Side-chain chemistry of a minibinder against a class IV adenylate cyclase

This site on the class IV adenylate cyclase of Ignisphaera aggregans mixes exposed hydrophobic side chains with lysines, arginines and glutamates, across a sheet and its flanking helices. A binder has to cover the greasy patches while leaving each nearby charge either a partner or access to water.

The target sequence is: MLKEFEIKVPVDDLEYVEKNLRKLGAIFIGFYEEHDYYVDMRPCIDLMLVDSALRIRLSKDLVKGGITSELTFKGPKERHEFAKIRKEVTVTIDSGKKMLDIFKSLGFNVTAVVLKRRKIFRYNNYRIYLDDVESLGKFVEIEFVSENENVSGVEEVFTDLVNILDLPKIFISKSYLELLLEKNLQISTSKS

The starting design, a 64-residue helical minibinder, is: RRPSWFSSLDDLYNDPDEPLFARSFKIYQDALDREAAGDDNPAVQAIAAMSFEEYYRRYKAARQ

All structures and outcomes here are computed predictions, and none is a laboratory measurement. Each candidate adds mutations to the template, the best design so far. Mutations always refer to the binder.

L12F/E18R changes two residues that meet target K60. Binder L12 hydrogen-bonds to it through the backbone and nestles among target E33, H35, L58 and I67, while binder E18 forms a salt bridge with it. The variant is predicted to bind far less tightly than the template. It has no reliable placement on the target, plausibly because arginine repels the lysine and phenylalanine crowds the leucine's niche.

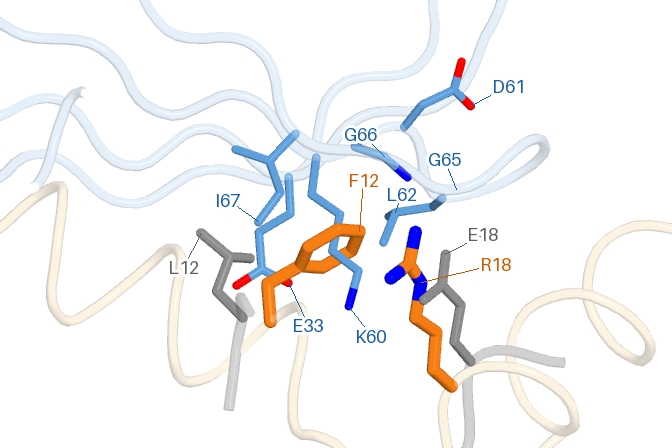
L12F/E18R overlaid on the template's pose near target E33, K60 and I67, with old side chains gray, new ones orange and target residues blue. Here and below, any dashes link polar atoms that lie close in one sampled model; some don't hold up in repeat predictions, and the text doesn't count them.

L12A/A48M/F52T alters the same leucine, along with A48, whose backbone bonds to target K19, and F52, which rests on target F31. Predicted binding is much weaker, and the docking is uncertain. Alanine and threonine probably give up useful hydrophobic surface.

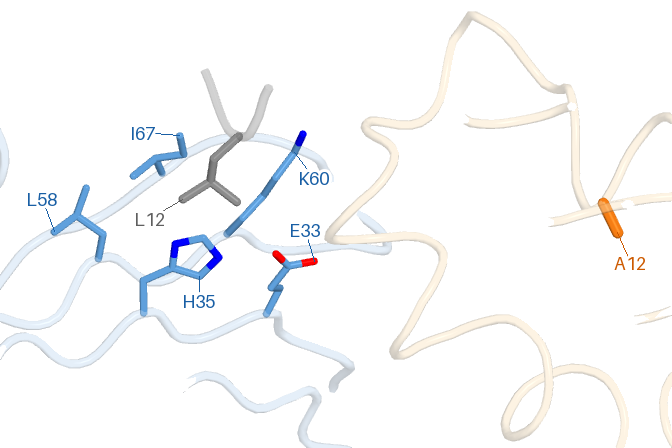
L12A overlaid on the template's pose, with target H35, L58, K60 and I67.

In S7N/Y13W/Q29Y, the original serine makes a backbone hydrogen bond to target E33, the tyrosine lies against target L58, I67 and K97, and the glutamine grazes target R22 and F28. The candidate loses a great deal of predicted affinity. Its contacts cannot be trusted, though two enlarged side chains may be hard to accommodate.

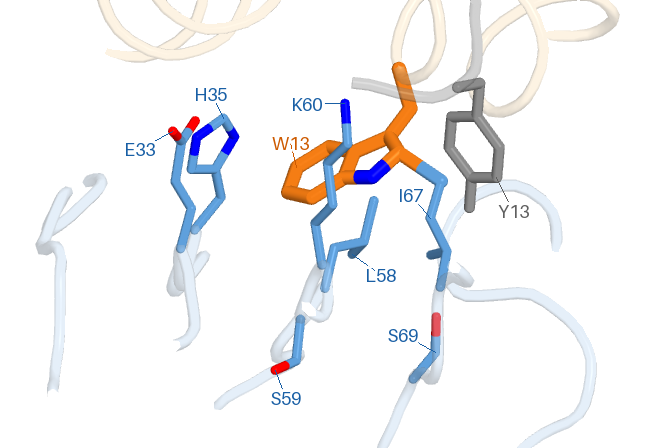
Y13W with target L58, K60 and I67.

F25V/E35Y/S51Y replaces a ring lying among target F28, F31, V63 and K119, a glutamate paired with target K19, and a serine brushing target E15. The binder is expected to end up binding far worse. No dependable complex emerges, and losing either the ring's broad coverage or the salt bridge could be responsible.

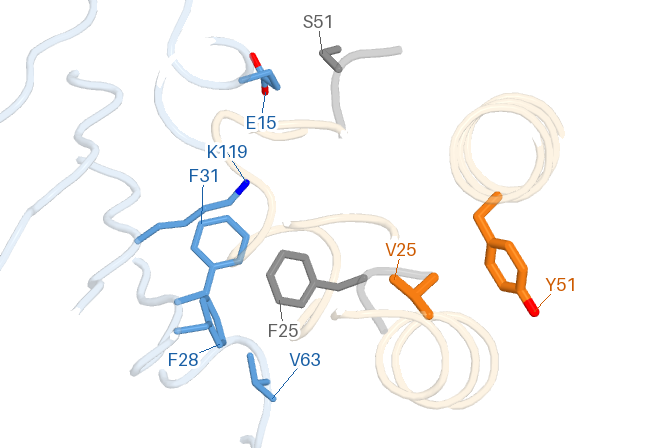
F25V/S51Y overlaid on the template's pose, with target E15, F28, F31 and V63.

D11E/F21L/L32S involves D11, at the fringe of target K60; F21, against target F31, L62 and R117; and L32, against target E18, K19 and R22. With these mutations in the template, modelled binding is weakened. The arrangement is unresolved, but the smaller residues at 21 and 32 probably cover their patches less well.

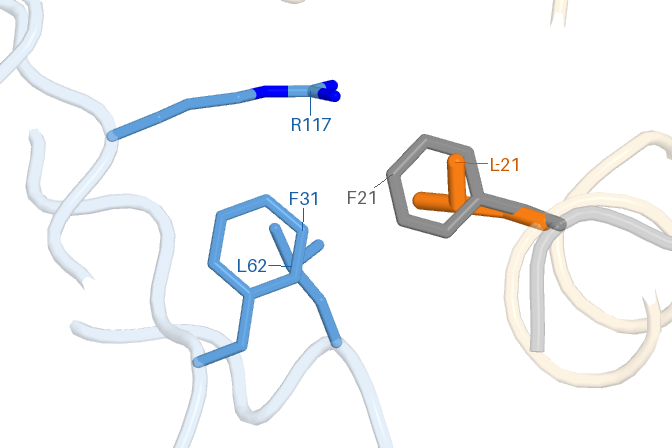
F21L with target F31, L62 and R117.

S4Y/Y13W/E35W puts large aromatics in place of a serine skimming target E134, the tyrosine beside target L58, I67 and K97, and the salt-bridge partner of target K19. This variant is predicted to bind less tightly. It finds no clear seat, perhaps because of the added bulk or the lost charge pair.

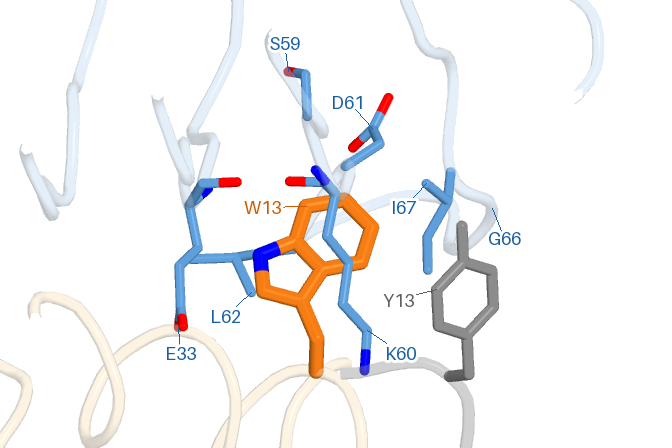
Y13W overlaid on the template's pose, with target K60, L62 and I67.

Y13G/Q29Y removes that tyrosine's side chain and enlarges the glutamine near target R22 and F28. The computed association is weaker, with no trustworthy geometry. Glycine may destabilize the binder's first helix, and position 29 may have little room for a ring.

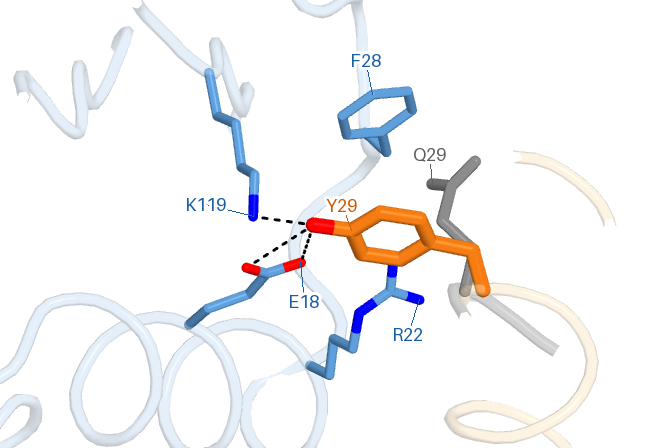
Q29Y with target E18, R22, F28 and K119.

P3F/W5F/L9I is again made on the starting design. Binder P3 has no lasting contact, W5 leans on target R117 and bonds to it through the backbone, and L9 touches target K97. The candidate gains predicted affinity and becomes the template. Binder F5 now lies among target E33, L115, K116, R117 and E134, I9 adds target Y37 and L58, and F3 only grazes target R117. Binder F6 leaves target L115, K116 and R117, gaining contact with target K60 and a backbone bond to target E33, while S4 takes up a backbone bond to target R117. The loop seems to settle into a better fit, though no single mutation can be credited.

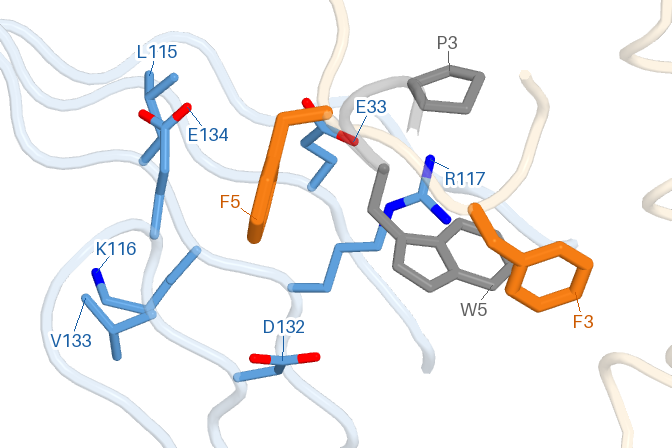
W5F/P3F with target E33, L115, K116, R117 and E134.

D15Y/K26F/Q29V replaces an aspartate against target K60, a lysine with no steady partner, and a glutamine now resting on target F28. The binder ends up binding far worse in the prediction. Its position is indeterminate, and removing a negative charge beside the target lysine is one possible cause.

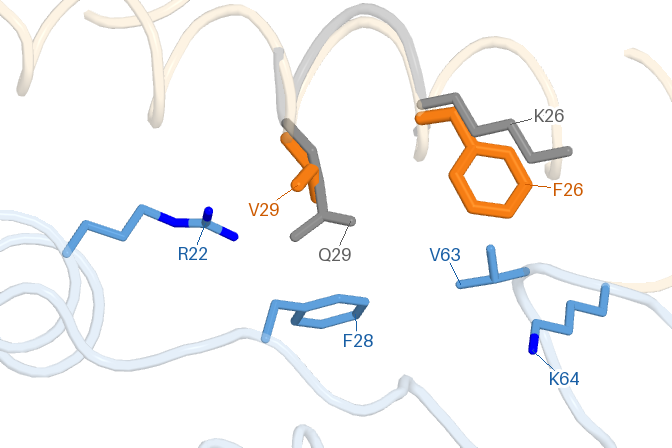
Q29V/K26F overlaid on the template's pose, with target R22, F28 and V63.

Y13E/Q29S changes the tyrosine, which in this template touches only target I67, and the glutamine on target F28. Predicted binding is greatly improved, and both mutations are carried forward. Binder E13 keeps the contact with target I67, and S29 hydrogen-bonds to target R22 through both side chain and backbone. Binder L12 also trades target L58 for E33. The short hydroxyl may suit the arginine, and glutamate may suit the lysine-rich surroundings, but their contributions cannot be separated.

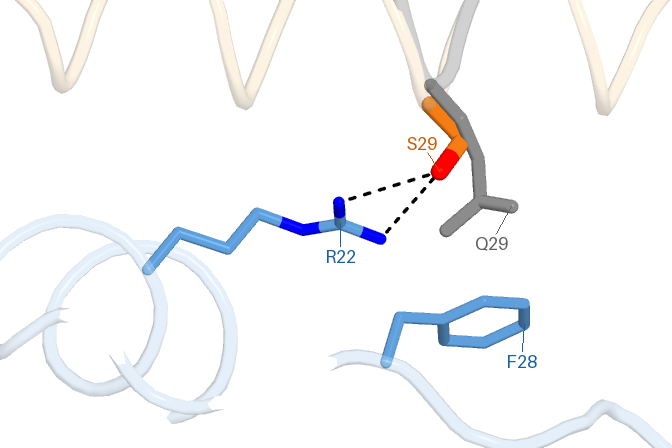
Q29S with target R22 and F28.

L12A/F21V/A48Q alters the leucine among target E33, H35, K60 and I67, the ring on target F31 and L62, and the alanine bonded to target K19. The variant is expected to bind far less tightly. Binder A12 retains only its backbone bond, and V21 no longer reaches target F31. Binder Q48 adds a hydrogen bond to target K19, which apparently cannot make up for the lost packing.

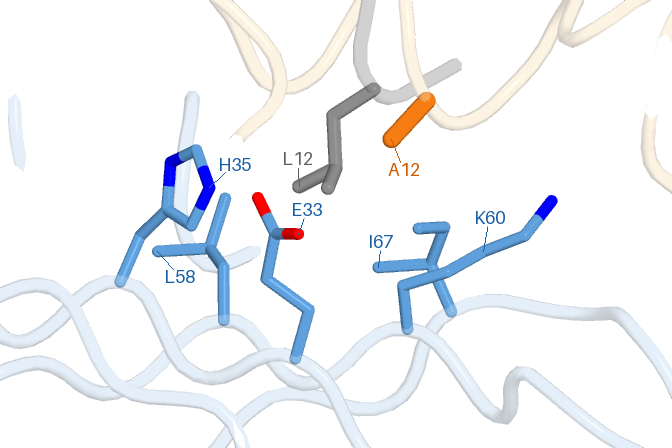
L12A with target E33, H35, K60 and I67.

F3M/D15F replaces the ring grazing target R117 and the aspartate beside target K60. The modelled interaction is much weaker. Binder M3 has no stable contact. F15 lies against target K60 and makes a backbone bond to it, but binder L12 loses its own bond to that lysine and F6 loses contact with it. An aromatic at 15 may disrupt the group of residues around this charge.

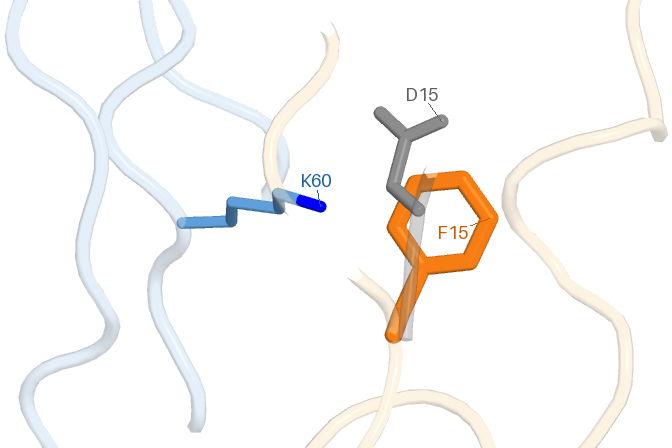
D15F with target K60.

In F6Y/I9V/D33E, the original phenylalanine meets target E33 and K60, the isoleucine meets target Y37, L58 and K97, and the aspartate pairs with target R22. The candidate loses much of its predicted affinity and has no convincing bound arrangement. All three changes are conservative, suggesting that at least one position needs a precise size or shape.

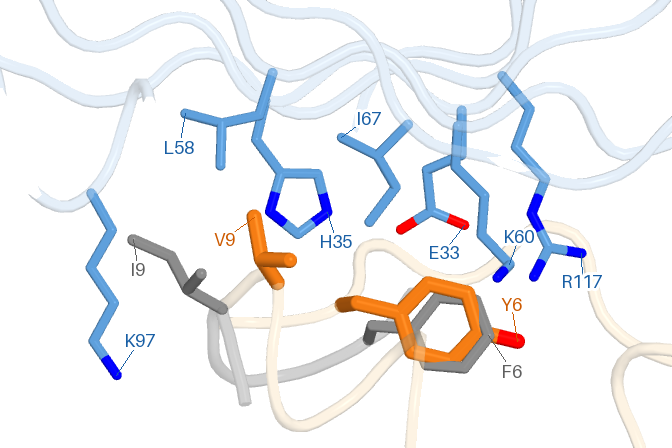
F6Y/I9V overlaid on the template's pose, with target E33, L58, K60 and K97.

F5I/F6A/F52G removes three rings: F5 beside target L115 and its neighbours, F6 against target E33 and K60, and F52, whose backbone now bonds to target E15. The binder is predicted to end up binding far worse. Binder I5 loses target E134, while A6 and G52 keep just their backbone bonds. Reduced packing is a likely cause, and glycine may also loosen the fourth helix.

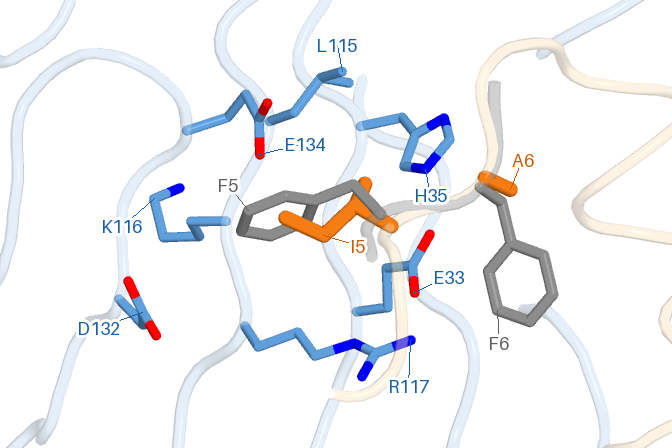
F5I/F6A with target E33, L115, R117 and E134.

F5Y/L12I/F25Q adds a hydroxyl to the ring by target L115, changes the branching of the leucine by target H35, and puts an amide in place of the ring on target F28 and F31. Computed binding is sharply weakened, and no placement is credible. Each mutation could disturb a separate packed patch.

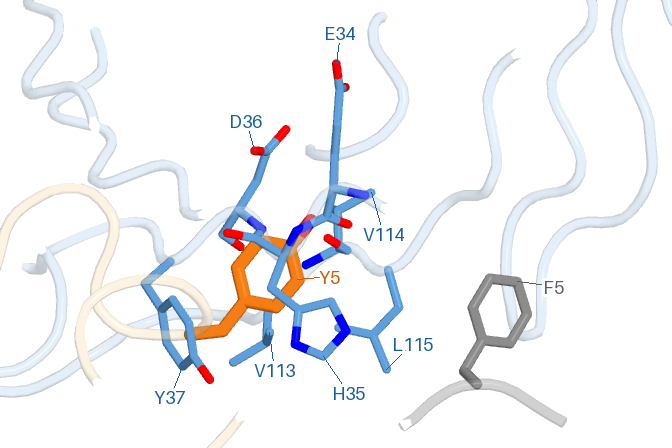
F5Y overlaid on the template's pose, with target H35, Y37 and L115.

F5Y/E13Q/A22T combines the same ring change with mutations of the glutamate on target I67 and the alanine on target V63. This variant is predicted to bind far less tightly. With its contacts uncertain, a poorly accommodated hydroxyl at 5, lost charge at 13 and crowding at 22 all remain possible.

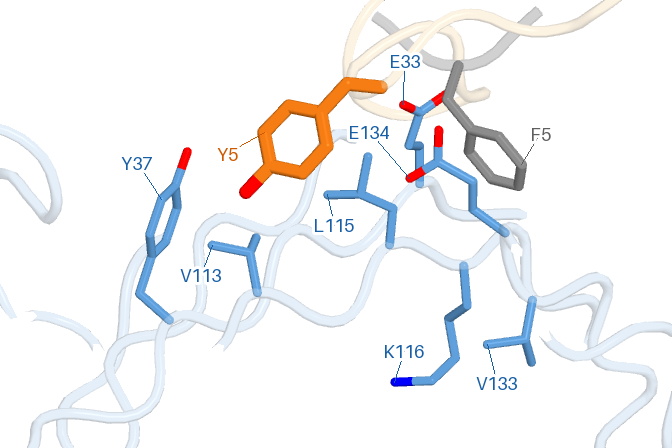
F5Y overlaid on the template's pose, with target E33, L115, K116 and E134.

F6W/A22E enlarges the ring against target E33 and K60 and the alanine against target V63. Predicted binding is much weaker. Both positions keep their partners, while W6 adds target L62 and E22 bonds to the backbone of target G65. The contacts therefore do not explain the result.

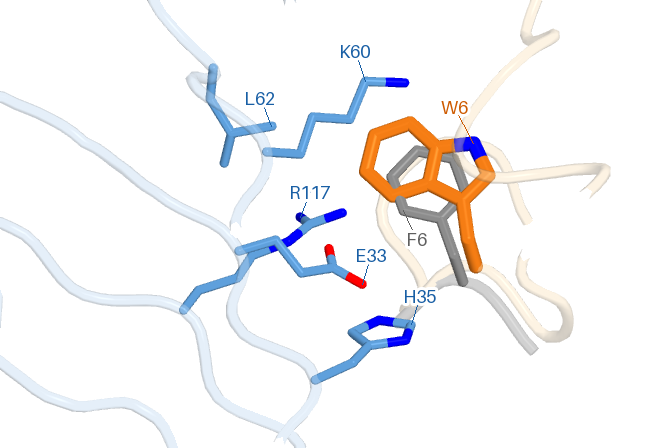
F6W with target E33, K60 and L62.

S4P/P19E/A43E changes the serine whose backbone bonds to target R117 and two helical residues with no persistent target contact. The candidate gains predicted affinity and becomes the template. Binder P4 keeps the bond and F3 gains its own backbone bond to target R117, while neither new glutamate engages the target. Proline may preorganize the loop, and the glutamates may help through helix stability or overall charge.

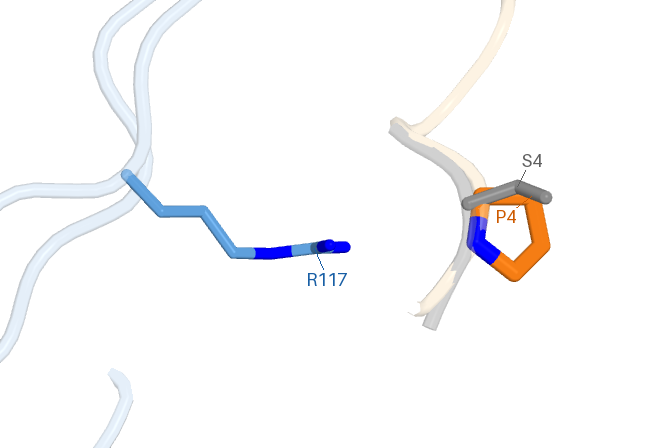
S4P with target R117.

The best design overall carries P3F/S4P/W5F/L9I/Y13E/P19E/Q29S/A43E. It is predicted to bind far better than the start, with a confidently modelled interface.

Its sequence is: RRFPFFSSIDDLENDPDEELFARSFKIYSDALDREAAGDDNPEVQAIAAMSFEEYYRRYKAARQ

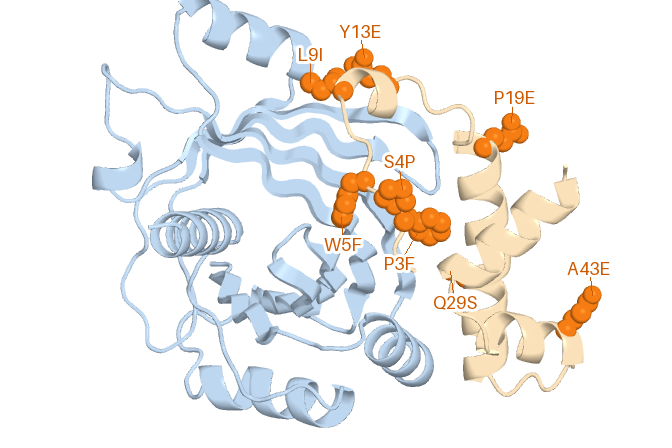
The whole final complex, with the target pale blue, the binder pale orange and side chains that differ from the start as orange spheres.

The predictions favor closely fitted hydrophobic side chains along the target's sheet. Binder F5 covers target L115 to R117, F6 and L12 lie against target E33 and K60, and I9 reaches target Y37 and L58. Binder F21 and F25 supply rings around target F31, with a small A22 against target V63. The loop backbone adds hydrogen bonds to target R117 and E33, and accepts proline at 4.

Around this core, the favored residues are acidic or small and polar where they face basic ones. Binder D15 and E18 flank target K60, D10 pairs with target K97, and S29 and D33 engage target R22, with L32 packed alongside. Glutamate is accommodated at 13, against target I67.

Because every candidate combines mutations, the cautions for single positions are inferences. The predictions argue against reshaping binder L12, shrinking F21 or F25, replacing the phenylalanines at 5 and 6 even with other aromatics, adding bulk at 22 or 29, and removing the acids beside target K60.